Researcher: The target is a histidine phosphatase family protein from Actinomycetota.

Target sequence: MGESASDRGNAPSDTGNATSTTAGAPKVLMVRHGESEWNVLGKWQGRADIALTEAGREQARAAADYVRTTALPVTRVLASTLRRAHETAEIIAERLGLAAVMTDERLVETDVGPWEGLRADEIEAGWPRYLRDRKTPPGFEPPDQVFARATQAIREAALVGEHTLIVSHSGVIRTVRRIMTVHDRRLHNLEGCTFSLDESGQLRAHDFVTLVANTRDTVNDSV

Starting minibinder: SFFYFGDIDIERFEKIARKVTEKYLGKKFTEEIFDKLFIKFLLHPVEIDNPVTDEIDEEKLASLI

Predicted structure:
């Protein structure tokens, strides 16, 4: 991130020098929560208030250790109000010695309507070819609505003057990136991306960041 | 409308499904086989993902059929 005043004085556009370390980093890092009980069951969660698994709590601890050992600039933590995100954030904040986590309802997962609690085969049975054809049923939250509420929260976090870690959900992060027409892909737990505001106040999404060392060698990956 | 719940790029998945069908299952690709592979992928994403490359493990996917 080239926002550092000390290193980016009169540099024109994005061709100038990006020389800062912490001062040049984007102000917002947004990641998906740790593994939840319904991630294990393959059930679509949406607004259901599903708890983390013990593995999900371990992932949160590992993410905090990664932040600490790599010196990522994180000085406050913000989370979705859903407990899988809030608990992930609380574990990270406590382990980093940071202040209590603030929550924000604008960061909750997409409302998946009638698909809440269903597995993919159940969705296919009730709504043939919808998943394949990228269709959603009545009651499913429109992507523009997810984008609007999430970017309001992200923008506010970018203006706070601290380096904020946001713990949210796959659907939210991917919706924001997709509407911004940046590369989108599957997010593992504790993956996400950074955001910054450019000089015109426009939100920019950056490359993916992974907070858990996801090597998946056969010894450590029992899945 | 919005397409993505399930972390799926359908065009990319179709290419993989066709390869799995022909190379690993030894069959002609059909819509029925696509549907079976797609639902198996959605039900078993942790088992199928390659954690190093973030790519679908084609042999693993084939094994679920």
């Amino acid at each position: 991130m080239g926002e550092s005043a000390s290193d980016r004085g009169n540099a024109p556009s994005d061709t100038g020098n990006a020389t800062s370390t912490t001062a040049g980093a984007p102000k917002v890092l947004m990641v998906r929560h740790g593994e939840s009980e319904w991630n294990v069951l393959g059930k679509w969660q949406g607004r259901a208030d599903i708890a983390l698994t013990e593995a999900g709590r371990e992932q949160a601890r590992a993410a905090a250790d990664y932040v600490r050992t790599t010196a990522l600039p994180v000085t406050r933590v913000l989370a979705s109000t859903l407990r899988r995100a809030h608990e992930t954030a609380e574990i990270i904040a406590e382990r980093l010695g940071l202040a209590a986590v603030m929550t924000d309802e604008r960061l909750v997962e997409t409302d998946v309507g009638p698909w809440e609690g269903l597995r993919a085969d159940e969705i296919e049975a009730g709504w043939p070819r919808y998943l394949r054809d990228r269709k959603t049923p009545p009651g499913f939250e429109p992507p523009d609505q997810v984008f609007a509420r999430a970017t309001q929260a992200i923008r506010e976090a970018a203006l706070v003057g601290e380096h904020t870690l946001i713990v949210s959900h796959s659907g939210v992060i991917r919706t924001v990136r997709r509407i911004m027409t940046v590369h989108d892909r599957r997010l593992h737990n504790l993956e996400g991306c950074t955001f910054s505001l450019d000089e015109s106040g426009q939100l920019r999404a950056h490359d993916f960041v992974t907070l858990v060392a996801n090597t998946r060698d056969t010894v450590n990956d029992s899945v | 409308s919005f397409f993505y719940f399930g972390d799926i790029d359908i065009e990319r998945f179709e290419k993989i499904a066709r390869k799995v069908t022909e190379k690993y299952l030894g069959k002609k690709f059909t819509e029925e086989i696509f549907d079976k592979l797609f639902i198996k992928f959605l039900l078993h994403p942790v088992e199928i993902d390659n954690p190093v490359t973030d790519e679908i493990d084609e042999e693993k996917l084939a094994s679920l059929i």

Modeller: All structures here are computed, so every effect on binding is a prediction rather than a measurement.

Researcher: Would the binder replacements Tyr4 to Asp, Asp7 to Leu, Glu31 to Asp and Glu47 to Ile mature affinity?

Modeller: No, predicted affinity erodes, and no reliable pose emerges. Originally, loop residue Asp7 forms a salt bridge with target Arg174, and Glu31 in helix 2 with target Arg132. Removing one acid and shortening the other may weaken those pairings, though Tyr4, which only grazes the target, and Glu47, which has no stable contact, change too.

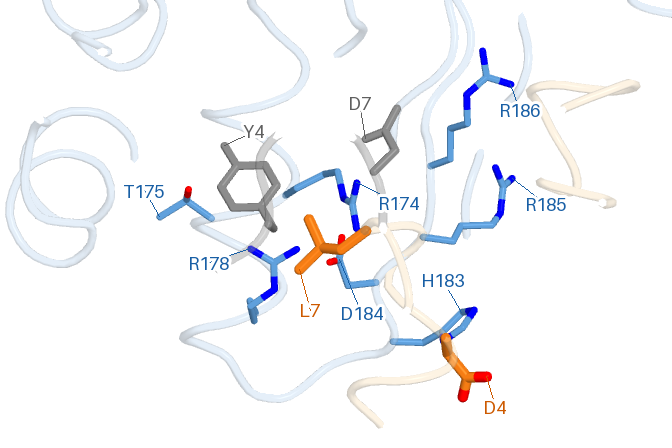
Tyr4 to Asp and Asp7 to Leu on the earlier pose near target Arg174 and Arg178, with old side chains gray, new ones orange and target residues blue. Dashes in these pictures mark polar contacts in a single prediction; a bond that most other predictions lack is treated as absent in the text.

Researcher: Would you expect Phe38 to Leu, in helix 2, to destabilise the complex?

Modeller: Yes, it is likely destabilised, and the model cannot place the binder with confidence. Phe38 rests against target Leu131 and Arg132. A flat ring can cover both a leucine and an arginine's long side chain, which the smaller Leu probably does less well.

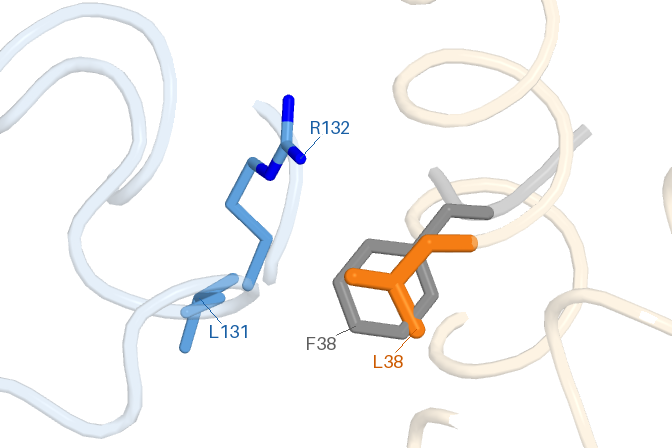
Phe38 to Leu beside target Leu131 and Arg132.

Researcher: Is Tyr4 to His a gain, a loss or neutral for binding?

Modeller: Neutral, as predicted. Tyr4 only brushes the target, including Arg174 and Arg178, and His makes no lasting contact, so little seems to be lost. The starting design remains the current lead.

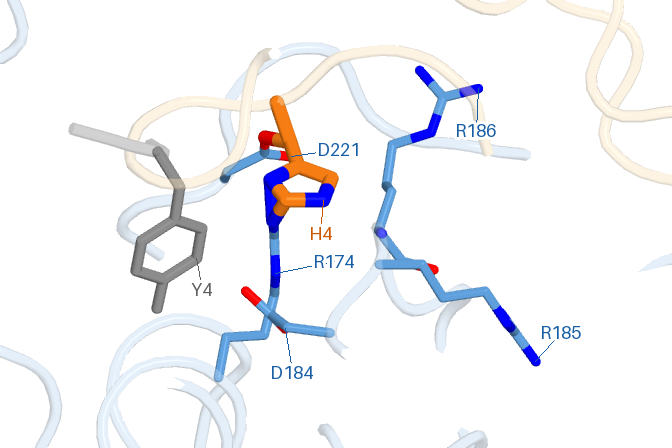
Tyr4 to His near target Arg174 and Arg186, with the old binder on the new pose.

Researcher: Would Ile39 to Val with Val46 to Lys, both in helix 2, count as affinity-maturing?

Modeller: No, predicted affinity stays flat. Ile39 lies against target Asp121 and Glu124, while the shorter Val reaches only Glu124. Lys46 loses valine's faint contact with target Arg216. As the pose shifts, binder Asp54 gains a salt bridge to target Arg186 and binder Leu42 leaves target Leu131, which may balance out.

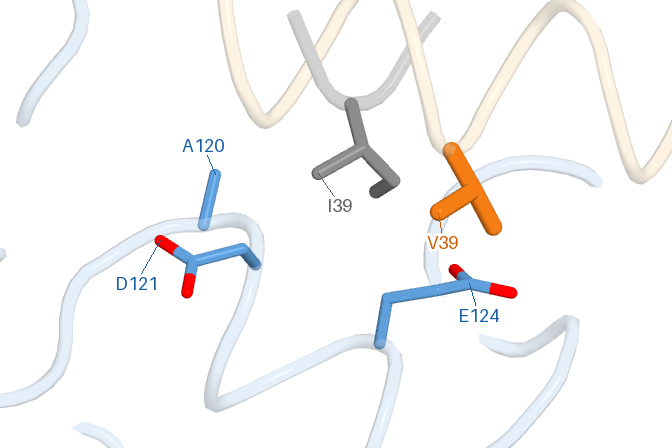
Ile39 to Val beside target Asp121 and Glu124.

Researcher: Would that same pair, joined by Leu43 to Lys and Asp49 to Gln, destabilise the complex?

Modeller: No, it is likely stabilised, and this becomes the current lead. Leu43 in helix 2 touches target Arg119, Ala120 and Asp121. In the shifted pose, Lys43 lies against Asp121 alone, where a positive charge plausibly suits. Loop residue Gln49 gives up aspartate's salt bridge and merely skims target Arg186, while Val39 and Lys46 make only light contact. Since the pair alone is neutral, the additions probably matter, but their effects cannot be separated.

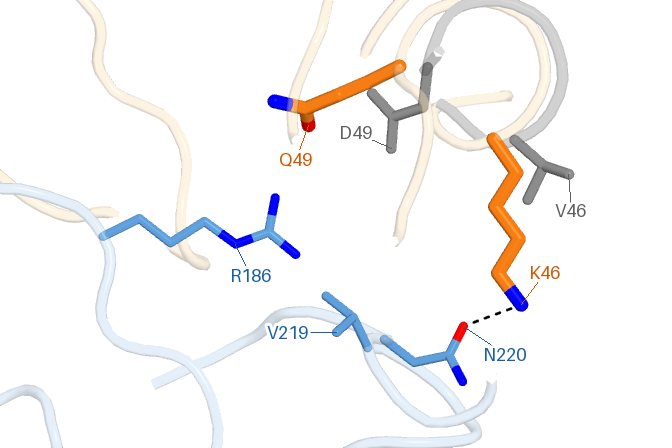
Val46 to Lys and Asp49 to Gln near target Arg186, Val219 and Asn220, with the old binder on the new pose.

Researcher: How would you label Glu22 to Lys, Val39 to Leu, Lys43 to Leu and Gln49 to Asp: gain, loss or neutral?

Modeller: A large predicted loss, with no trustworthy pose. The candidate removes the lysine beside target Asp121 and enlarges the side chain near target Glu124. Yet Leu43 and Asp49 are simply the starting residues, and Glu22 in helix 1 has no regular contact, so the cause is unclear.

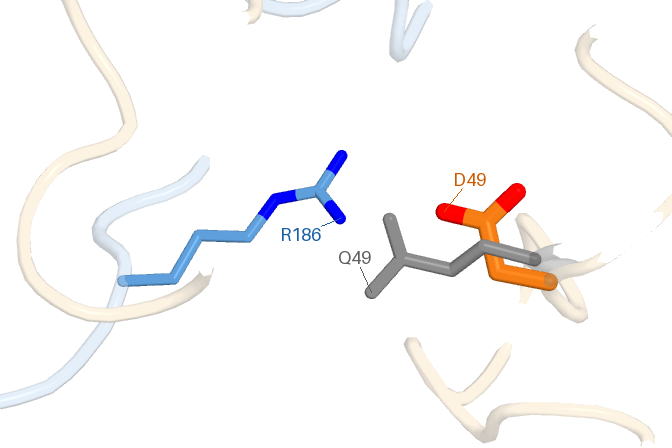
Gln49 to Asp beside target Arg186, laid onto the earlier pose.

Researcher: Would the loop replacements Asp7 to Arg and Asp54 to Asn mature affinity?

Modeller: No, predicted affinity erodes sharply, and the binder's placement becomes uncertain. In the current lead, Asp54 forms a salt bridge with target Arg186 and a hydrogen bond with target His188, while Asp7 touches target Arg186 and Asp221. Neutralising one acid and making the other positive probably suits that arginine poorly.

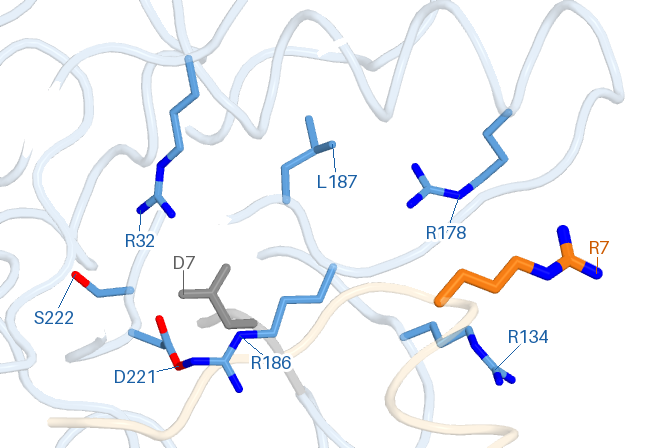
Asp7 to Arg near target Arg186 and Asp221, laid onto the earlier pose.

Researcher: Would you expect Ser1 to Gln with Asp35 to Glu to destabilise the complex?

Modeller: No, stability likely stays the same. Neither residue at the binder's tip holds the target. Asp35 in helix 2 pairs with target Arg129 and Arg132, and Glu retains the Arg132 bridge in a shifted pose, which may be enough.

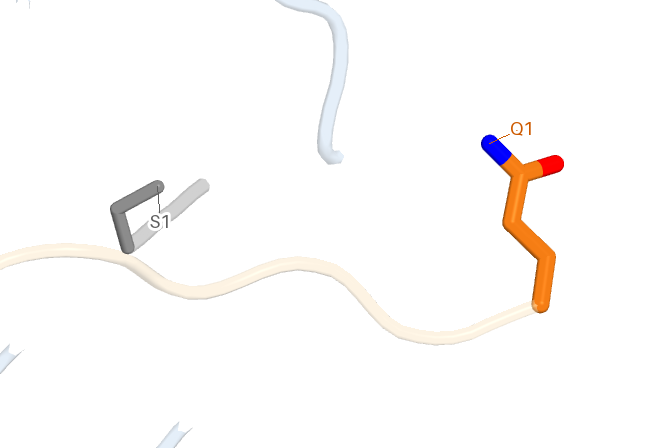
Ser1 to Gln, with the old binder on the new pose and no target residue close enough to draw.

Researcher: Is Asp7 to Ser a gain, a loss or neutral?

Modeller: The prediction is neutral. Ser still touches target Arg186 and loses the like-charge approach to target Asp221. So an acid appears dispensable here in the current lead, which stays unchanged.

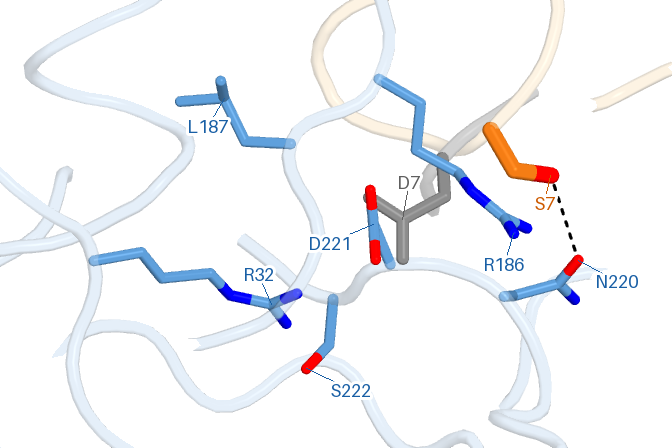
Asp7 to Ser near target Arg186 and Asp221.

Researcher: Would Arg12 to Tyr with Thr21 to Ala, both in helix 1, be affinity-maturing?

Modeller: Yes, predicted affinity matures, and both are carried forward. Neither position contacts the target steadily, before or after. The pose shifts, bringing binder Phe5 onto target Lys135 and binder Ile8 onto target Leu131, while binder Phe2 leaves target Arg134. The effect is presumably indirect, perhaps helped by alanine's preference for helices.

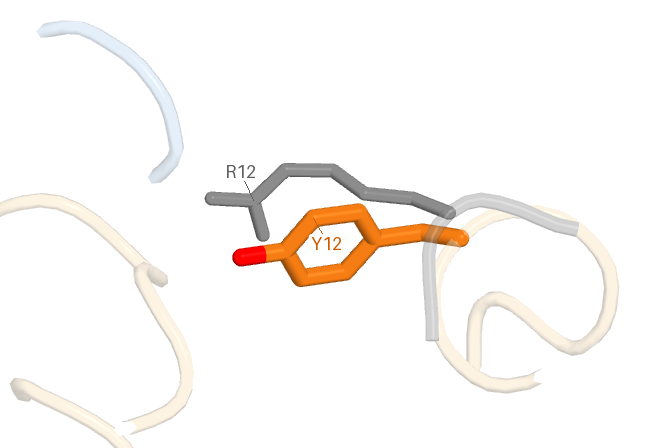
Arg12 to Tyr, with no target residue close enough to draw.

Researcher: Would Leu42 to Ile, Gln49 to Tyr, Asn50 to Asp and Pro51 to Gly destabilise the complex?

Modeller: Yes, it is likely much less stable. Leu42 in helix 2 covers target Ala120, Asp121 and Glu124, and Ile loses Asp121 as the pose moves. In the loop, Tyr49 keeps glutamine's hydrogen bond to target Arg186 and adds packing, while Asp50 gains a backbone hydrogen bond to target Arg216. Those additions evidently do not compensate. Poorer helix packing or a looser loop from Gly51 could be responsible.

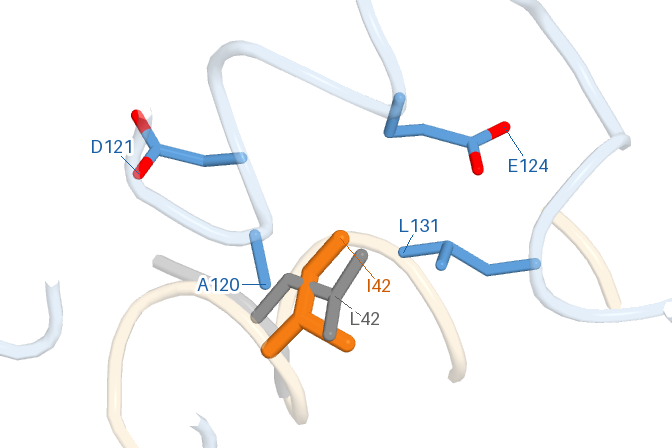
Leu42 to Ile beside target Ala120, Asp121 and Glu124.

Researcher: Gain, loss or neutral for Gly6 to Leu, Ile8 to Ala, Ile48 to Leu and Gln49 to Tyr?

Modeller: A predicted loss. In the opening loop, Gly6's backbone hydrogen bond to target Arg174 gives way to Leu packing against target Arg178, and Ala8 loses isoleucine's contact with target Leu131. The pose shifts, and binder Phe5 leaves target Arg134, Lys135 and Thr136. Position 48 stays clear of the target, and Tyr49 again holds Arg186. Disturbing the opening loop is a plausible cause, though nothing isolates it.

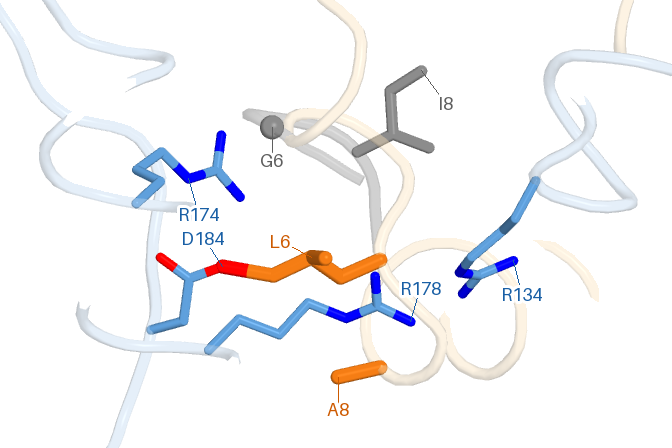
Gly6 to Leu and Ile8 to Ala near target Arg134, Arg174 and Arg178, with the old binder on the new pose.

Researcher: Would Pro45 to Val, in helix 2, be considered affinity-maturing?

Modeller: Yes, predicted affinity rises greatly, making this the current lead. Neither residue has a persistent target contact here. Proline lacks the backbone hydrogen that helices use for bonding, so removing it may let the helix settle differently. In the new pose, binder Glu14 forms a salt bridge with target Arg132, although binder Phe5 and Ile8 lose some packing.

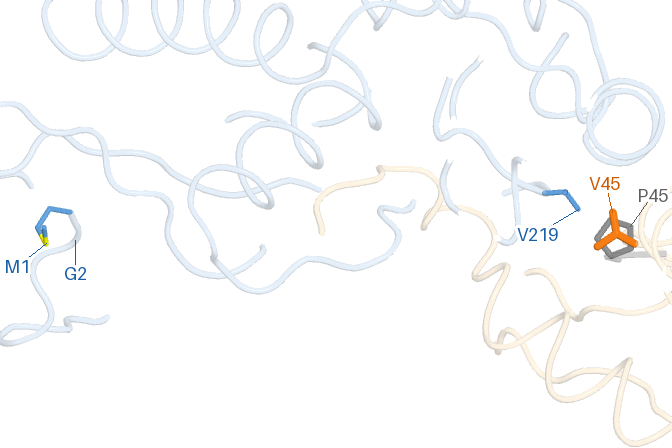
Pro45 to Val near target Met1, Gly2 and Val219.

Researcher: Would you expect Asp7 to Val with Leu42 to Arg to destabilise the complex?

Modeller: Yes, it is likely strongly destabilised, with no dependable pose. Asp7 sits by target Asp221, and Leu42 against target Ala120, Asp121 and Glu124. Arg might seem suited to those acids, but it may fit poorly where leucine packs. Serine's earlier tolerance at position 7 casts suspicion on Arg42 without clearing Val7.

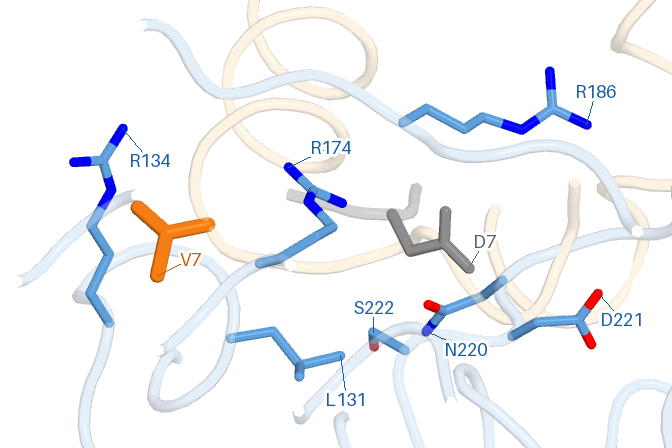
Asp7 to Val near target Arg186 and Asp221, laid onto the earlier pose.

Researcher: How do you label Ile65 to Val: gain, loss or neutral?

Modeller: Neutral in the prediction. Neither side chain at this end of the binder engages the target, so trimming it presumably leaves the interface alone.

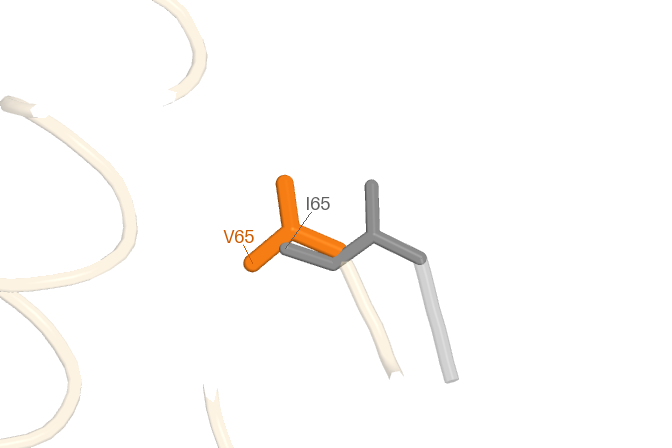
Ile65 to Val, with no target residue close enough to draw.

Researcher: Would Phe3 to Ala, in the opening loop, mature affinity?

Modeller: No, predicted affinity stays flat. Phe3 leans on target Arg134, which Ala hardly reaches, and binder Asp7 gains a hydrogen bond to target Asn39. Either the ring contributes little or the new bond offsets its loss.

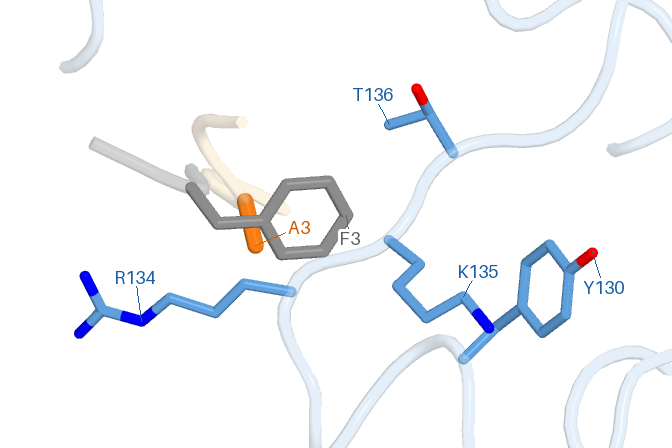
Phe3 to Ala beside target Arg134 and Lys135.

Researcher: Would Val39 to Asn destabilise the complex?

Modeller: Yes, it is likely destabilised. Val39 nestles against target Glu124 and Ala125. Asn keeps Glu124 and hydrogen-bonds to the backbone of target Asp121, but loses Ala125 as the pose shifts. Nonpolar packing seems worth more here than that bond, and Asn is also a poor helix former.

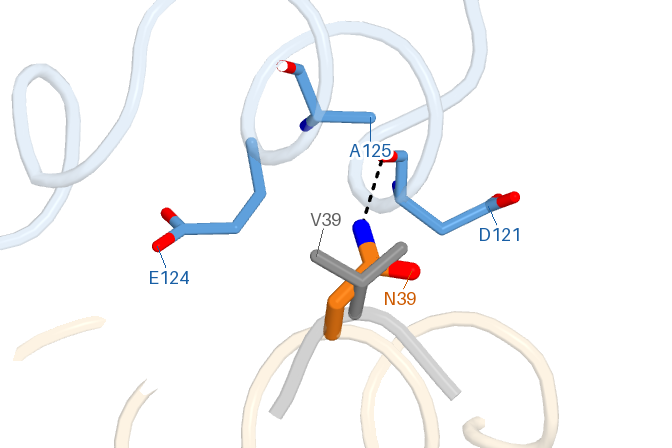
Val39 to Asn beside target Asp121, Glu124 and Ala125.

Researcher: Is Asp35 to Glu, on its own, a gain, a loss or neutral?

Modeller: Predicted to be neutral, so Asp stays. Glu keeps the salt bridges to target Arg129 and Arg132 in a shifted pose, while approaching the like-charged target Glu124. Both tests of this replacement suggest that either acid serves.

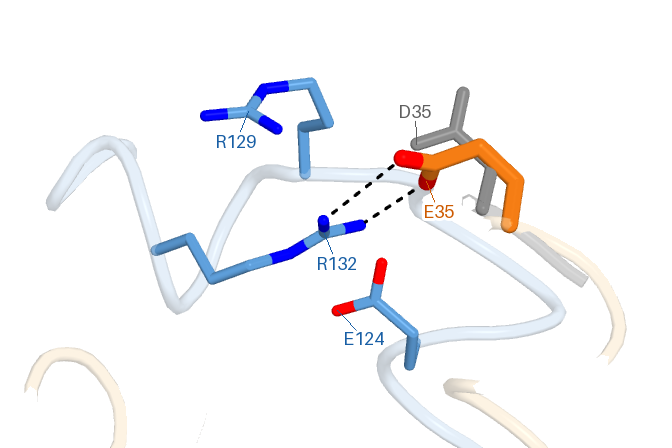
Asp35 to Glu among target Glu124, Arg129 and Arg132.

Researcher: Which design is best overall?

Modeller: The one carrying Arg12 to Tyr, Thr21 to Ala, Ile39 to Val, Leu43 to Lys, Pro45 to Val, Val46 to Lys and Asp49 to Gln. It is predicted to bind far better than the start, with a confidently modelled interface.

Its sequence is: SFFYFGDIDIEYFEKIARKVAEKYLGKKFTEEIFDKLFVKFLKHVKEIQNPVTDEIDEEKLASLI

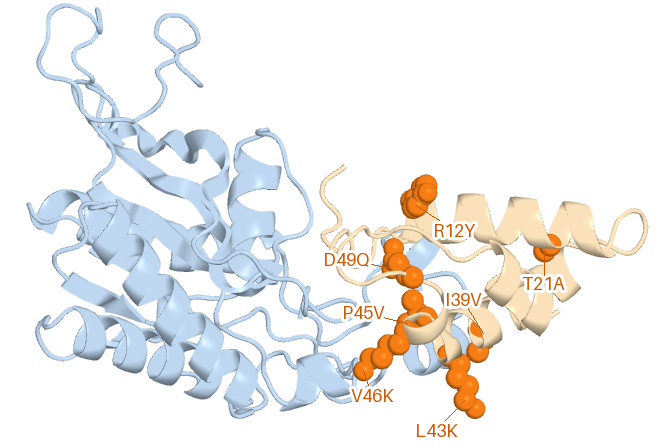
The whole final complex, with the target pale blue, the binder pale orange and side chains that differ from the start as orange spheres.

Researcher: What does this target want from a binder?

Modeller: The predictions favor acids facing its arginines: binder Glu14 and Asp35 at target Arg132, Asp35 also at Arg129, Glu11 at Arg134, and Asp54 at Arg186. Of these binder positions, only 35 is tested alone, and it accepts Asp or Glu.

Along helix 2, they favor an aromatic ring at 38 against target Glu124 and Arg132, a compact nonpolar residue at 39 against Glu124 and Ala125, and Val over Pro at 45. Leu42 and Lys43 beside target Asp121 also look useful, though that evidence comes from combined replacements. Binder Phe5 adds packing against target Trp44, Thr136 and Phe140, while positions 3 and 65 tolerate smaller side chains and position 7 tolerates Ser.

The predictions argue against Leu at 38, Asn at 39 and, less certainly, replacing Leu42 or adding positive charge near target Arg186. An extra hydrogen bond need not repay lost packing, and residues with no direct contact deserve attention because they can change how the whole binder sits.